Student: The target is an HTH gntR-type domain-containing protein: MSWTFDNKKPIYLQIMEKIKLQIVSHTLEPNQQLPTVRELASEAGVNPNTIQRALSDLEREGFVYSKRTTGRFVTKDKELIAQSRKQLSEEELEHFVSSMTHFGYEKEELPGVVSDYIKGV

The starting binder is a nanobody, numbered sequentially along its chain: QVQLVESGGGLVQPGGSLRLSCAASGSIVSLYGMGWYRQAPGEQRESVASMTKLGTEFYADSVKGRFTISRDNAKNTVALQMNSLKPEDTAVYYCHAFRSYSRDYGTYWGQGTQVTVSS

Predicted starting complex, target first:
Amino acid sequence: MSWTFDNKKPIYLQIMEKIKLQIVSHTLEPNQQLPTVRELASEAGVNPNTIQRALSDLEREGFVYSKRTTGRFVTKDKELIAQSRKQLSEEELEHFVSSMTHFGYEKEELPGVVSDYIKGV
Amino acid sequence: QVQLVESGGGLVQPGGSLRLSCAASGSIVSLYGMGWYRQAPGEQRESVASMTKLGTEFYADSVKGRFTISRDNAKNTVALQMNSLKPEDTAVYYCHAFRSYSRDYGTYWGQGTQVTVSS
């Protein structure tokens, strides 16, 4: 996995965001064991303390839980995962509609624009 | 600089009701997903109820049919109506505001309000 970071946002928030995306997409399955802090830090090219902060905050939000002698795991809470997917989807749609209307499209055109694009992929 | 302040906690008998309120600084209730979490002593914090910016609601199985989340954008508040309360609902309840994956990722917590359901 390759990690790219925006310099204008705290790195630990971007790590949280990227792990949340993996959970929502089922790239990380419910109850799957996460890579260790060391492995994640190596993959992301960041300080292990930054990973620790991101994982601690994910645990507080309920996306990750710990087993003392085993490690950290993706939540089993399927409602929380569905909530996160819905929230992310709404945020992407908001950005899309805002951008397209700025380009001069009417909102009523957008279903057709999306349909045509999808057919071409 | 998002500040969230919970109110409405207290002591209630089983079968009773409480209404929690969360007042937010700025106009963030209309811009963020809003939610309620709870944490009992010795347990991990858990999501109880949430509402996306566009109004889609989610509930933990243990509270479905008893709890209702609502939002008042004009007052910049979010509320949790808790009915048919049980001793297992005893916890500190936290208001949570979030934007997930976006250019402006943010996650914010209130300080919590205690709910105690005596058996």

Tutor: Every structure and binding outcome here comes from computation rather than measurement.

Student: Should Thr56Ser, in the binder's CDR2, be considered a gain-of-binding design?

Tutor: Yes, it is predicted to gain binding, and it becomes the parent, the design we build on. The swap removes a methyl group, yet threonine and serine both rest against the target's Lys86, so the contacts don't explain the gain.

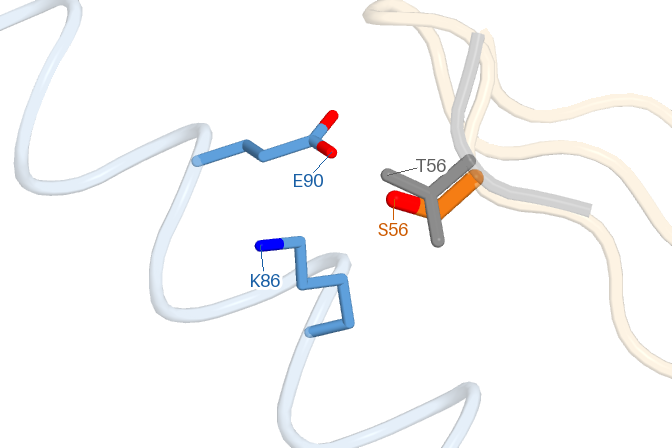
Thr56Ser near target Lys86 and Glu90, with the old side chain gray, the new one orange and the target's residues blue. Here and below, any dashes link polar atoms that lie close in one sampled model; only those that persist from model to model count as bonds in the text.

Student: Any binding penalty from Tyr59Val, also in CDR2?

Tutor: Yes, a predicted penalty, so Tyr59 stays. Either residue only grazes target Glu79, but the neighbors change. Binder Phe58 loses its packing against target Ala82 and Lys86, while binder Ser50 and Ser56 gain hydrogen bonds. The tyrosine may help by holding CDR2 in shape.

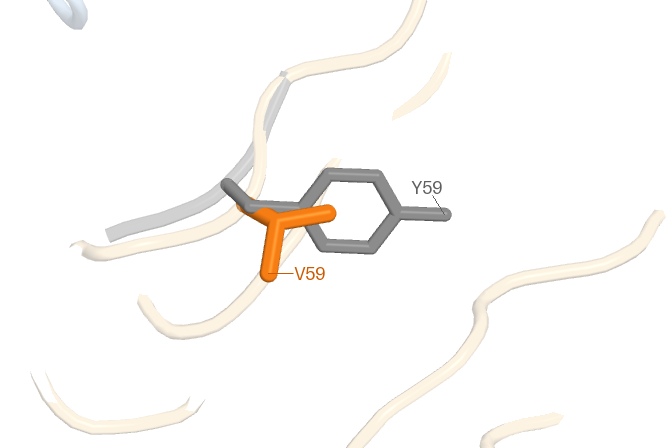
Tyr59Val, with no target residue close enough to be drawn.

Student: Would Lys53Ala + Ser56Thr + Phe98Trp bind weaker than the parent, or stronger?

Tutor: Much weaker, the prediction says, and no reliable bound arrangement emerges. In the parent, Lys53 forms a salt bridge with target Glu94, and Phe98 in CDR3 lies against target Gln83 and Gln87. Alanine cannot make that bridge, tryptophan needs more room, and Thr56 undoes the earlier gain. Any of these could contribute, and none is kept.

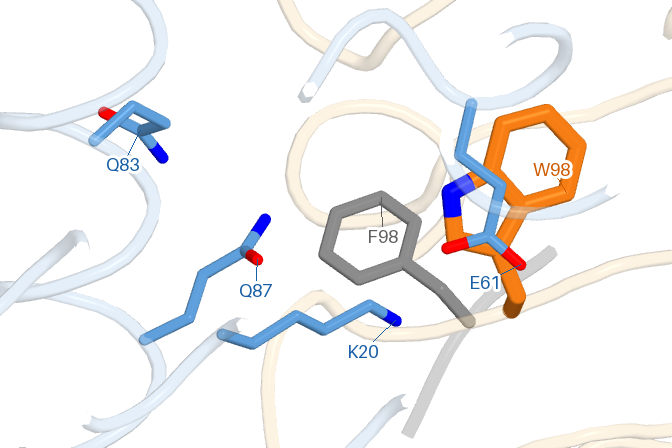
Phe98Trp with target Lys20, Glu61, Gln83 and Gln87.

Student: Would Ser56Asn hurt the binder's grip?

Tutor: Yes, it is expected to weaken binding, so serine stays. Asparagine still touches target Lys86 and even adds a hydrogen bond to target Glu90, while packing shifts in the binder's CDR3. Both threonine and asparagine trail serine, which suggests this spot prefers a small side chain.

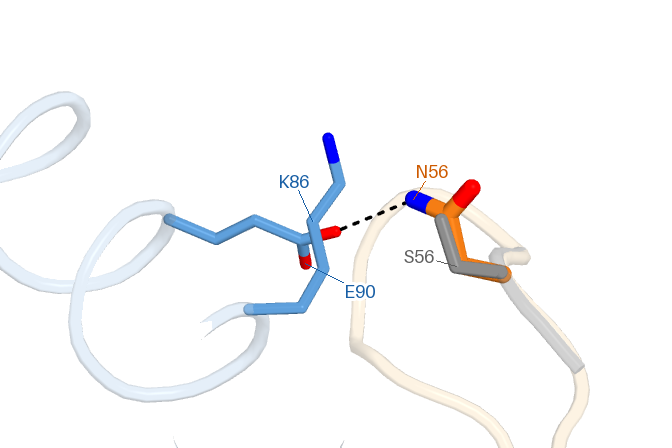
Ser56Asn beside target Lys86 and Glu90.

Student: Tell me whether Phe98Leu + Ser102Gln + Tyr105Ile, all in CDR3, gains or loses affinity.

Tutor: It loses predicted affinity and is set aside. The binder settles into a different position. Leu98 still touches target Gln83, Gln102 makes a backbone hydrogen bond with target Glu91, and position 105 leaves target Leu13 for Lys20, Ser84 and Leu88. The binder's framework Tyr37 loses its hold on target Glu61 and bonds to Asp77 instead. The new contacts apparently don't repay the old, though no one swap can be blamed.

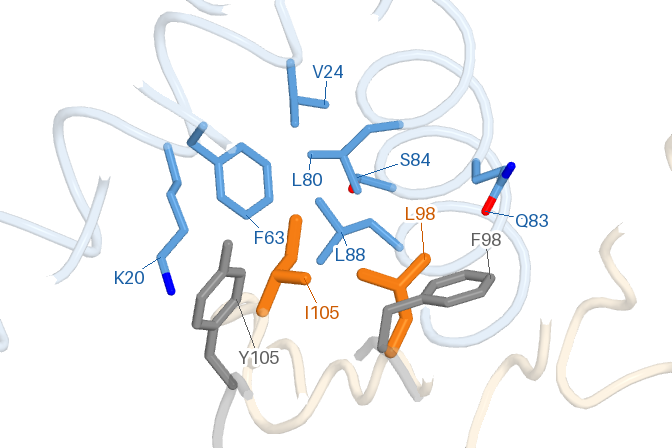
Tyr105Ile and Phe98Leu, with the old binder laid onto the new pose, among target residues including Lys20, Gln83, Ser84 and Leu88.

Student: Does Phe58Arg, in CDR2, make this binder stickier?

Tutor: No, it is modelled as about equally sticky, and the parent stands. Phenylalanine lies against target Ala82, Gln83 and Lys86. Arginine forms a salt bridge with the target's loop residue Asp77 and runs along Glu79, Leu80 and Gln83. The charge pairing may just offset the loss of the ring and of some packing elsewhere.

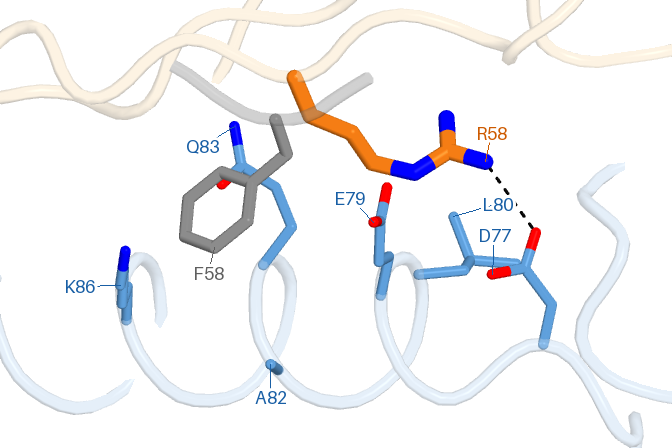
Phe58Arg with target Asp77, Glu79, Leu80, Ala82, Gln83 and Lys86.

Student: Should Phe58Tyr be considered a gain-of-binding design?

Tutor: Yes, it gains binding in the prediction and becomes the parent. Like arginine, tyrosine leaves target Ala82 and Lys86 for Asp77, Glu79, Leu80 and Gln83, and it hydrogen-bonds to Asp77. Binder Ser50 and Ser56 also gain hydrogen bonds to target Gln83. Tyrosine probably succeeds by offering both a flat ring for packing and a polar tip for the aspartate.

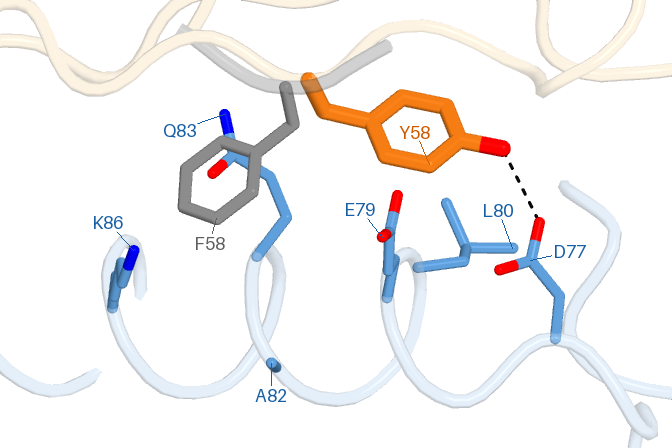
Phe58Tyr with target Asp77, Glu79, Leu80, Ala82, Gln83 and Lys86.

Student: Any binding penalty from Thr52Lys, in CDR2?

Tutor: Yes, a large predicted penalty, with no trustworthy complex, so Thr52 stays. It nestles among Gln83, Lys86, Gln87 and Glu90 on a target helix and hydrogen-bonds to Glu90. Lysine might seem a natural partner for that glutamate, but it is probably too long for the space, and it would bring positive charge near target Lys86.

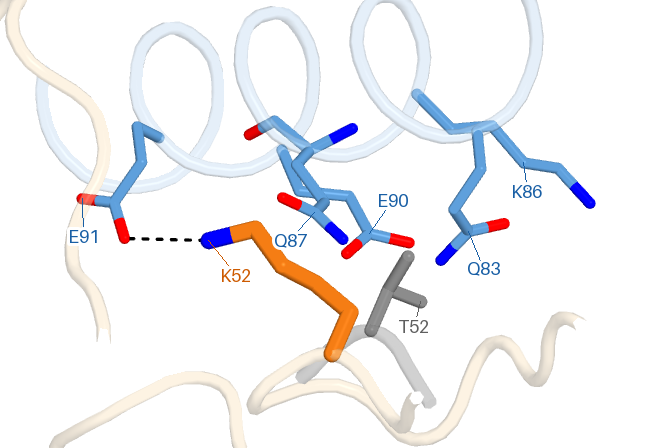
Thr52Lys with target Gln83, Lys86, Gln87, Glu90 and Glu91.

Student: Would Tyr32Phe + Lys53Leu + Ser102Gly bind weaker than the parent, or stronger?

Tutor: Stronger, by prediction, and all three swaps carry forward. Position 53 gives up its salt bridge to target Glu94, but leucine packs against target Glu90 and Glu91, keeps the backbone hydrogen bond to Glu90 and adds one to Gln87. Glutamate has a short hydrocarbon stem that a nonpolar side chain can lean on. Position 32, in CDR1, only brushes target Gln87 either way, and position 102 loses its backbone bond to target Lys9. Leu53 is a plausible contributor, but this design doesn't isolate it.

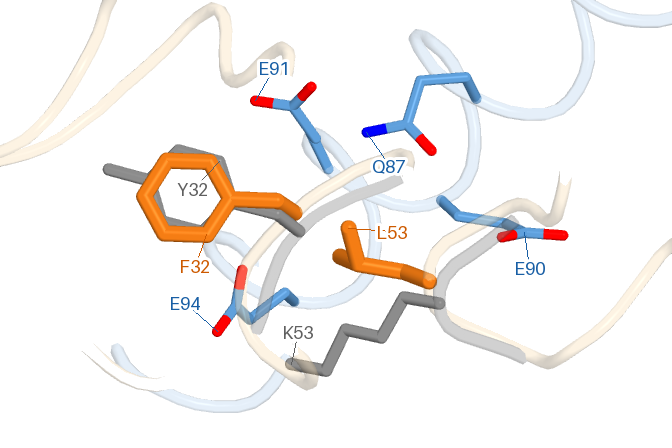
Lys53Leu and Tyr32Phe with target Gln87, Glu90, Glu91 and Glu94.

Student: Would Gly33Leu + Glu57Ile + Thr107Tyr hurt the binder's grip?

Tutor: Yes, modelled binding weakens sharply, and the parent stands. Before the swaps, Gly33 in CDR1 and Glu57 in CDR2 hardly reach target Gln87 and Gln83, respectively, and Thr107 in CDR3 hydrogen-bonds to target Glu61. Afterward there is no dependable structure to inspect, so the cause is unclear.

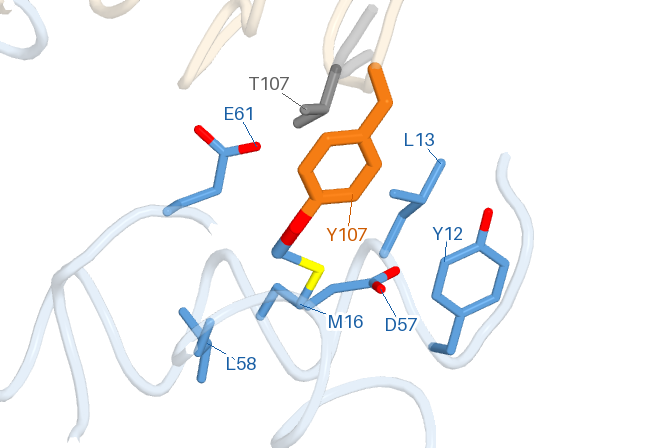
Thr107Tyr among target residues including Leu13, Met16 and Glu61.

Student: Tell me whether Ser100Lys, in CDR3, gains or loses affinity.

Tutor: It loses a great deal of predicted affinity, so Ser100 stays. Serine hydrogen-bonds to target Glu91 through both backbone and side chain. Lysine loses those bonds and contacts target Gln87 and Glu90 instead, and the salt bridge from binder Arg99 to target Glu94 disappears. Even on an acidic patch, a long positive side chain seems a poor substitute for a short, well-placed hydroxyl.

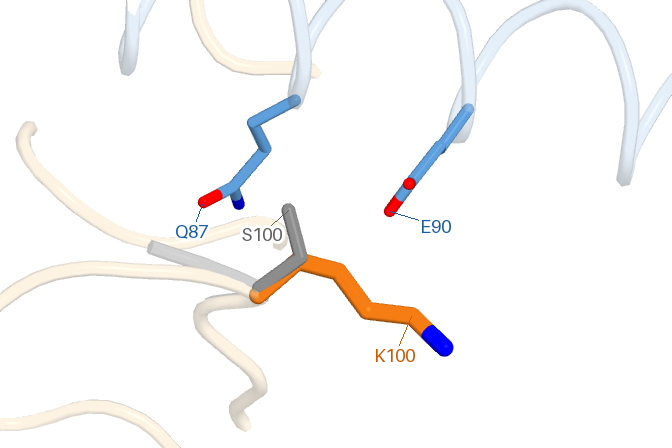
Ser100Lys, with the old binder laid onto the new pose, near target Gln87 and Glu90.

Student: Does Gly33Leu + Tyr58Phe + Phe98Arg make this binder stickier?

Tutor: No, it is computed to be far less sticky, with no convincing placement on the target, and it is dropped. Position 58 loses the hydroxyl that bonds to target Asp77, reversing a known predicted gain. Position 98 trades a ring lying on target Gln87 and Leu88 for a charge, and position 33 adds bulk near that glutamine. Their shares of the loss can't be separated.

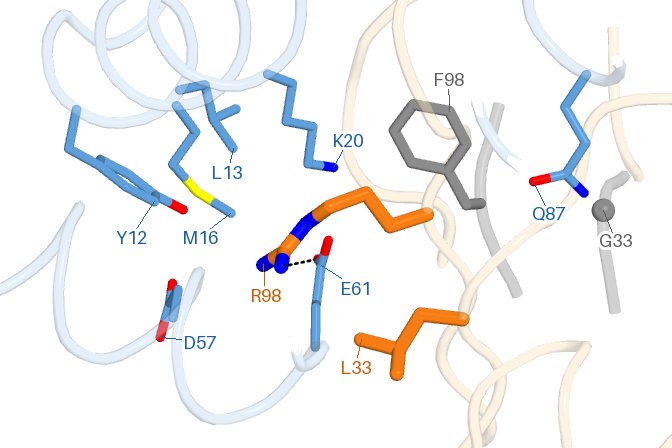
Phe98Arg and Gly33Leu among target residues including Met16, Lys20, Glu61 and Gln87.

Student: Should Ser56Gly be considered a gain-of-binding design?

Tutor: No, predicted binding is neutral, and Ser56 stays. Glycine loses the hydrogen bond to target Lys86 but keeps the backbone bond to target Gln83. That fits the idea that smallness matters more here than the hydroxyl.

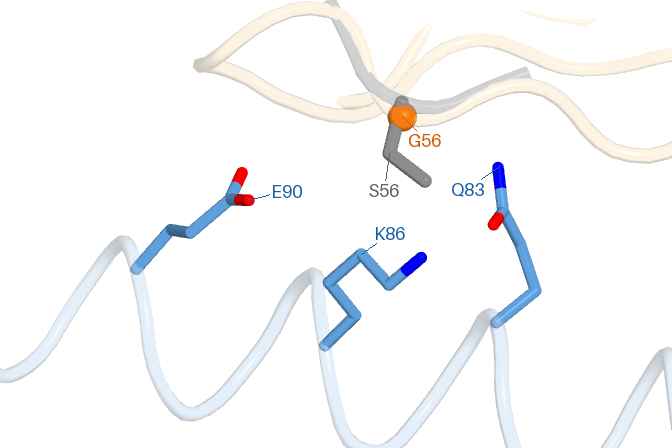
Ser56Gly with target Gln83, Lys86 and Glu90.

Student: Any binding penalty from Leu53Gly?

Tutor: Yes, the prediction shows a penalty, so Leu53 stays. The backbone bonds to target Gln87 and Glu90 survive, but this position's packing on Glu90 and Glu91 is gone. Because this is a single swap, it supports a real role for the leucine side chain, though glycine may also loosen the loop.

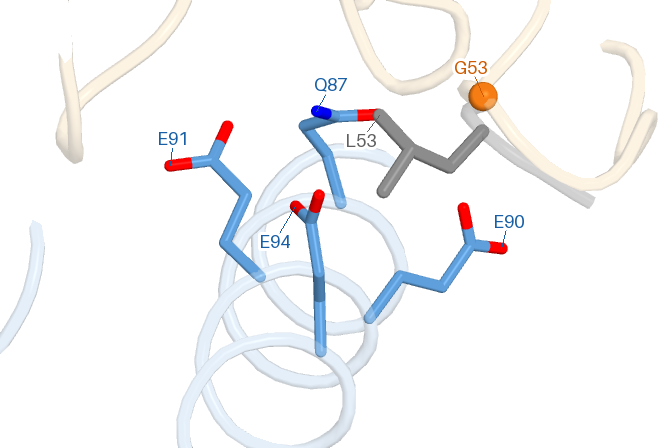
Leu53Gly with target Gln87, Glu90, Glu91 and Glu94.

Student: Would Gly33Leu + Arg103Ser + Thr107Tyr bind weaker than the parent, or stronger?

Tutor: Stronger, as modelled, and this becomes the parent. Leu33 packs against target Gln83 and Gln87, where glycine offered almost nothing. Tyr107 trades threonine's hydrogen bond to target Glu61 for packing on Leu13, Met16 and Glu61, a partly nonpolar patch that suits a ring. Position 103, in CDR3, has no lasting target contact before or after.

The same Leu33 and Tyr107 fared badly alongside Glu57Ile. Either Ile57 was the trouble or the pair needs Ser103, so a failed combination doesn't condemn each of its swaps.

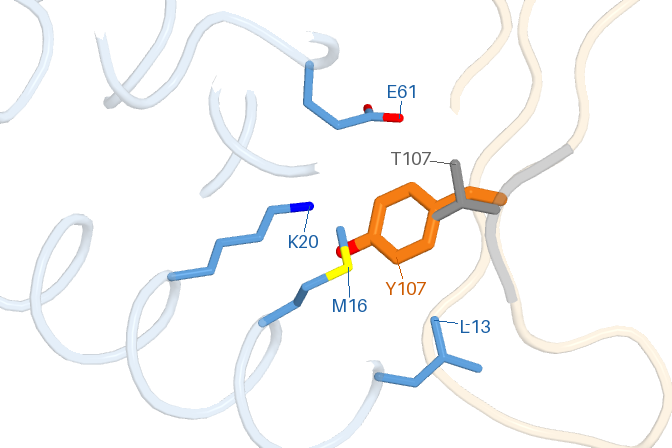
Thr107Tyr with target Leu13, Met16, Lys20 and Glu61.

Student: Would Ser50Gln + Tyr58Asn + Ser100His hurt the binder's grip?

Tutor: Yes, predicted binding weakens greatly, and the parent stands. Gln50, in CDR2, touches target Gln83 but loses serine's hydrogen bonds to it. Asn58 also touches only Gln83, giving up target Asp77, Glu79 and Leu80. His100 packs on target Leu88 and Glu91 and keeps the backbone bond to Glu91, but loses the side-chain bond. All three give up hydrogen bonds, so the damage may be shared.

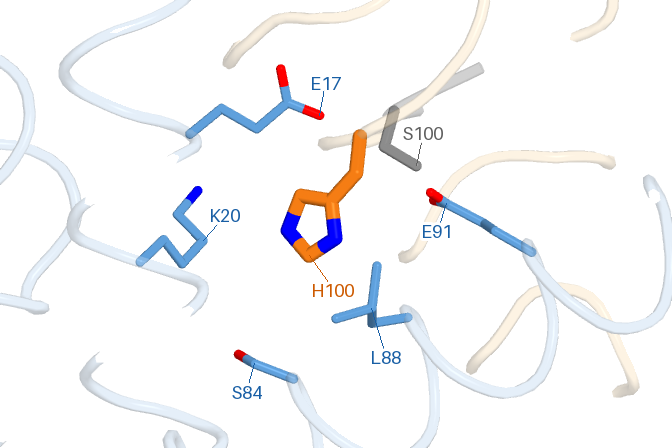
Ser100His with target Glu17, Lys20, Ser84, Leu88 and Glu91.

Student: Which design is best overall?

Tutor: The one carrying Tyr32Phe + Gly33Leu + Lys53Leu + Thr56Ser + Phe58Tyr + Ser102Gly + Arg103Ser + Thr107Tyr. It is predicted to bind far better than the start, with a confidently modelled interface: QVQLVESGGGLVQPGGSLRLSCAASGSIVSLFLMGWYRQAPGEQRESVASMTLLGSEYYADSVKGRFTISRDNAKNTVALQMNSLKPEDTAVYYCHAFRSYGSDYGYYWGQGTQVTVSS

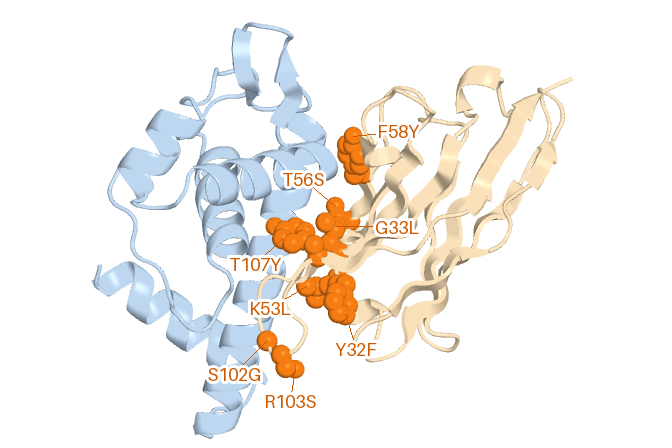
The whole final complex, with the target pale blue, the binder pale orange and the side chains that differ from the start as orange spheres.

Student: So what does this target want from a binder?

Tutor: The predictions favor a close fit along the target's helical stretch from Gln83 to Glu94. That means small polar side chains at binder positions 50, 52 and 100, hydrogen-bonding to target Gln83, Glu90 and Glu91, respectively, and serine or glycine at 56. Around them, binder Leu33, Leu53 and Phe98 supply nonpolar packing, and Arg99 pairs with target Glu94.

They also favor tyrosine at binder position 58, reaching target Asp77, and at 59, perhaps as loop support. On the target's Leu13, Met16 and Glu61 patch, the best design places Tyr107, with binder Tyr37 and His96 also holding Glu61. The support for Leu33 and Tyr107 comes only from combined swaps.

The predictions argue against lysine at 52 or 100, threonine or asparagine at 56, and stripping the side chain from 53. Although this target surface is rich in acidic residues, no swap to a positive side chain improves modelled binding, so fit and well-placed hydrogen bonds appear to matter more than added charge.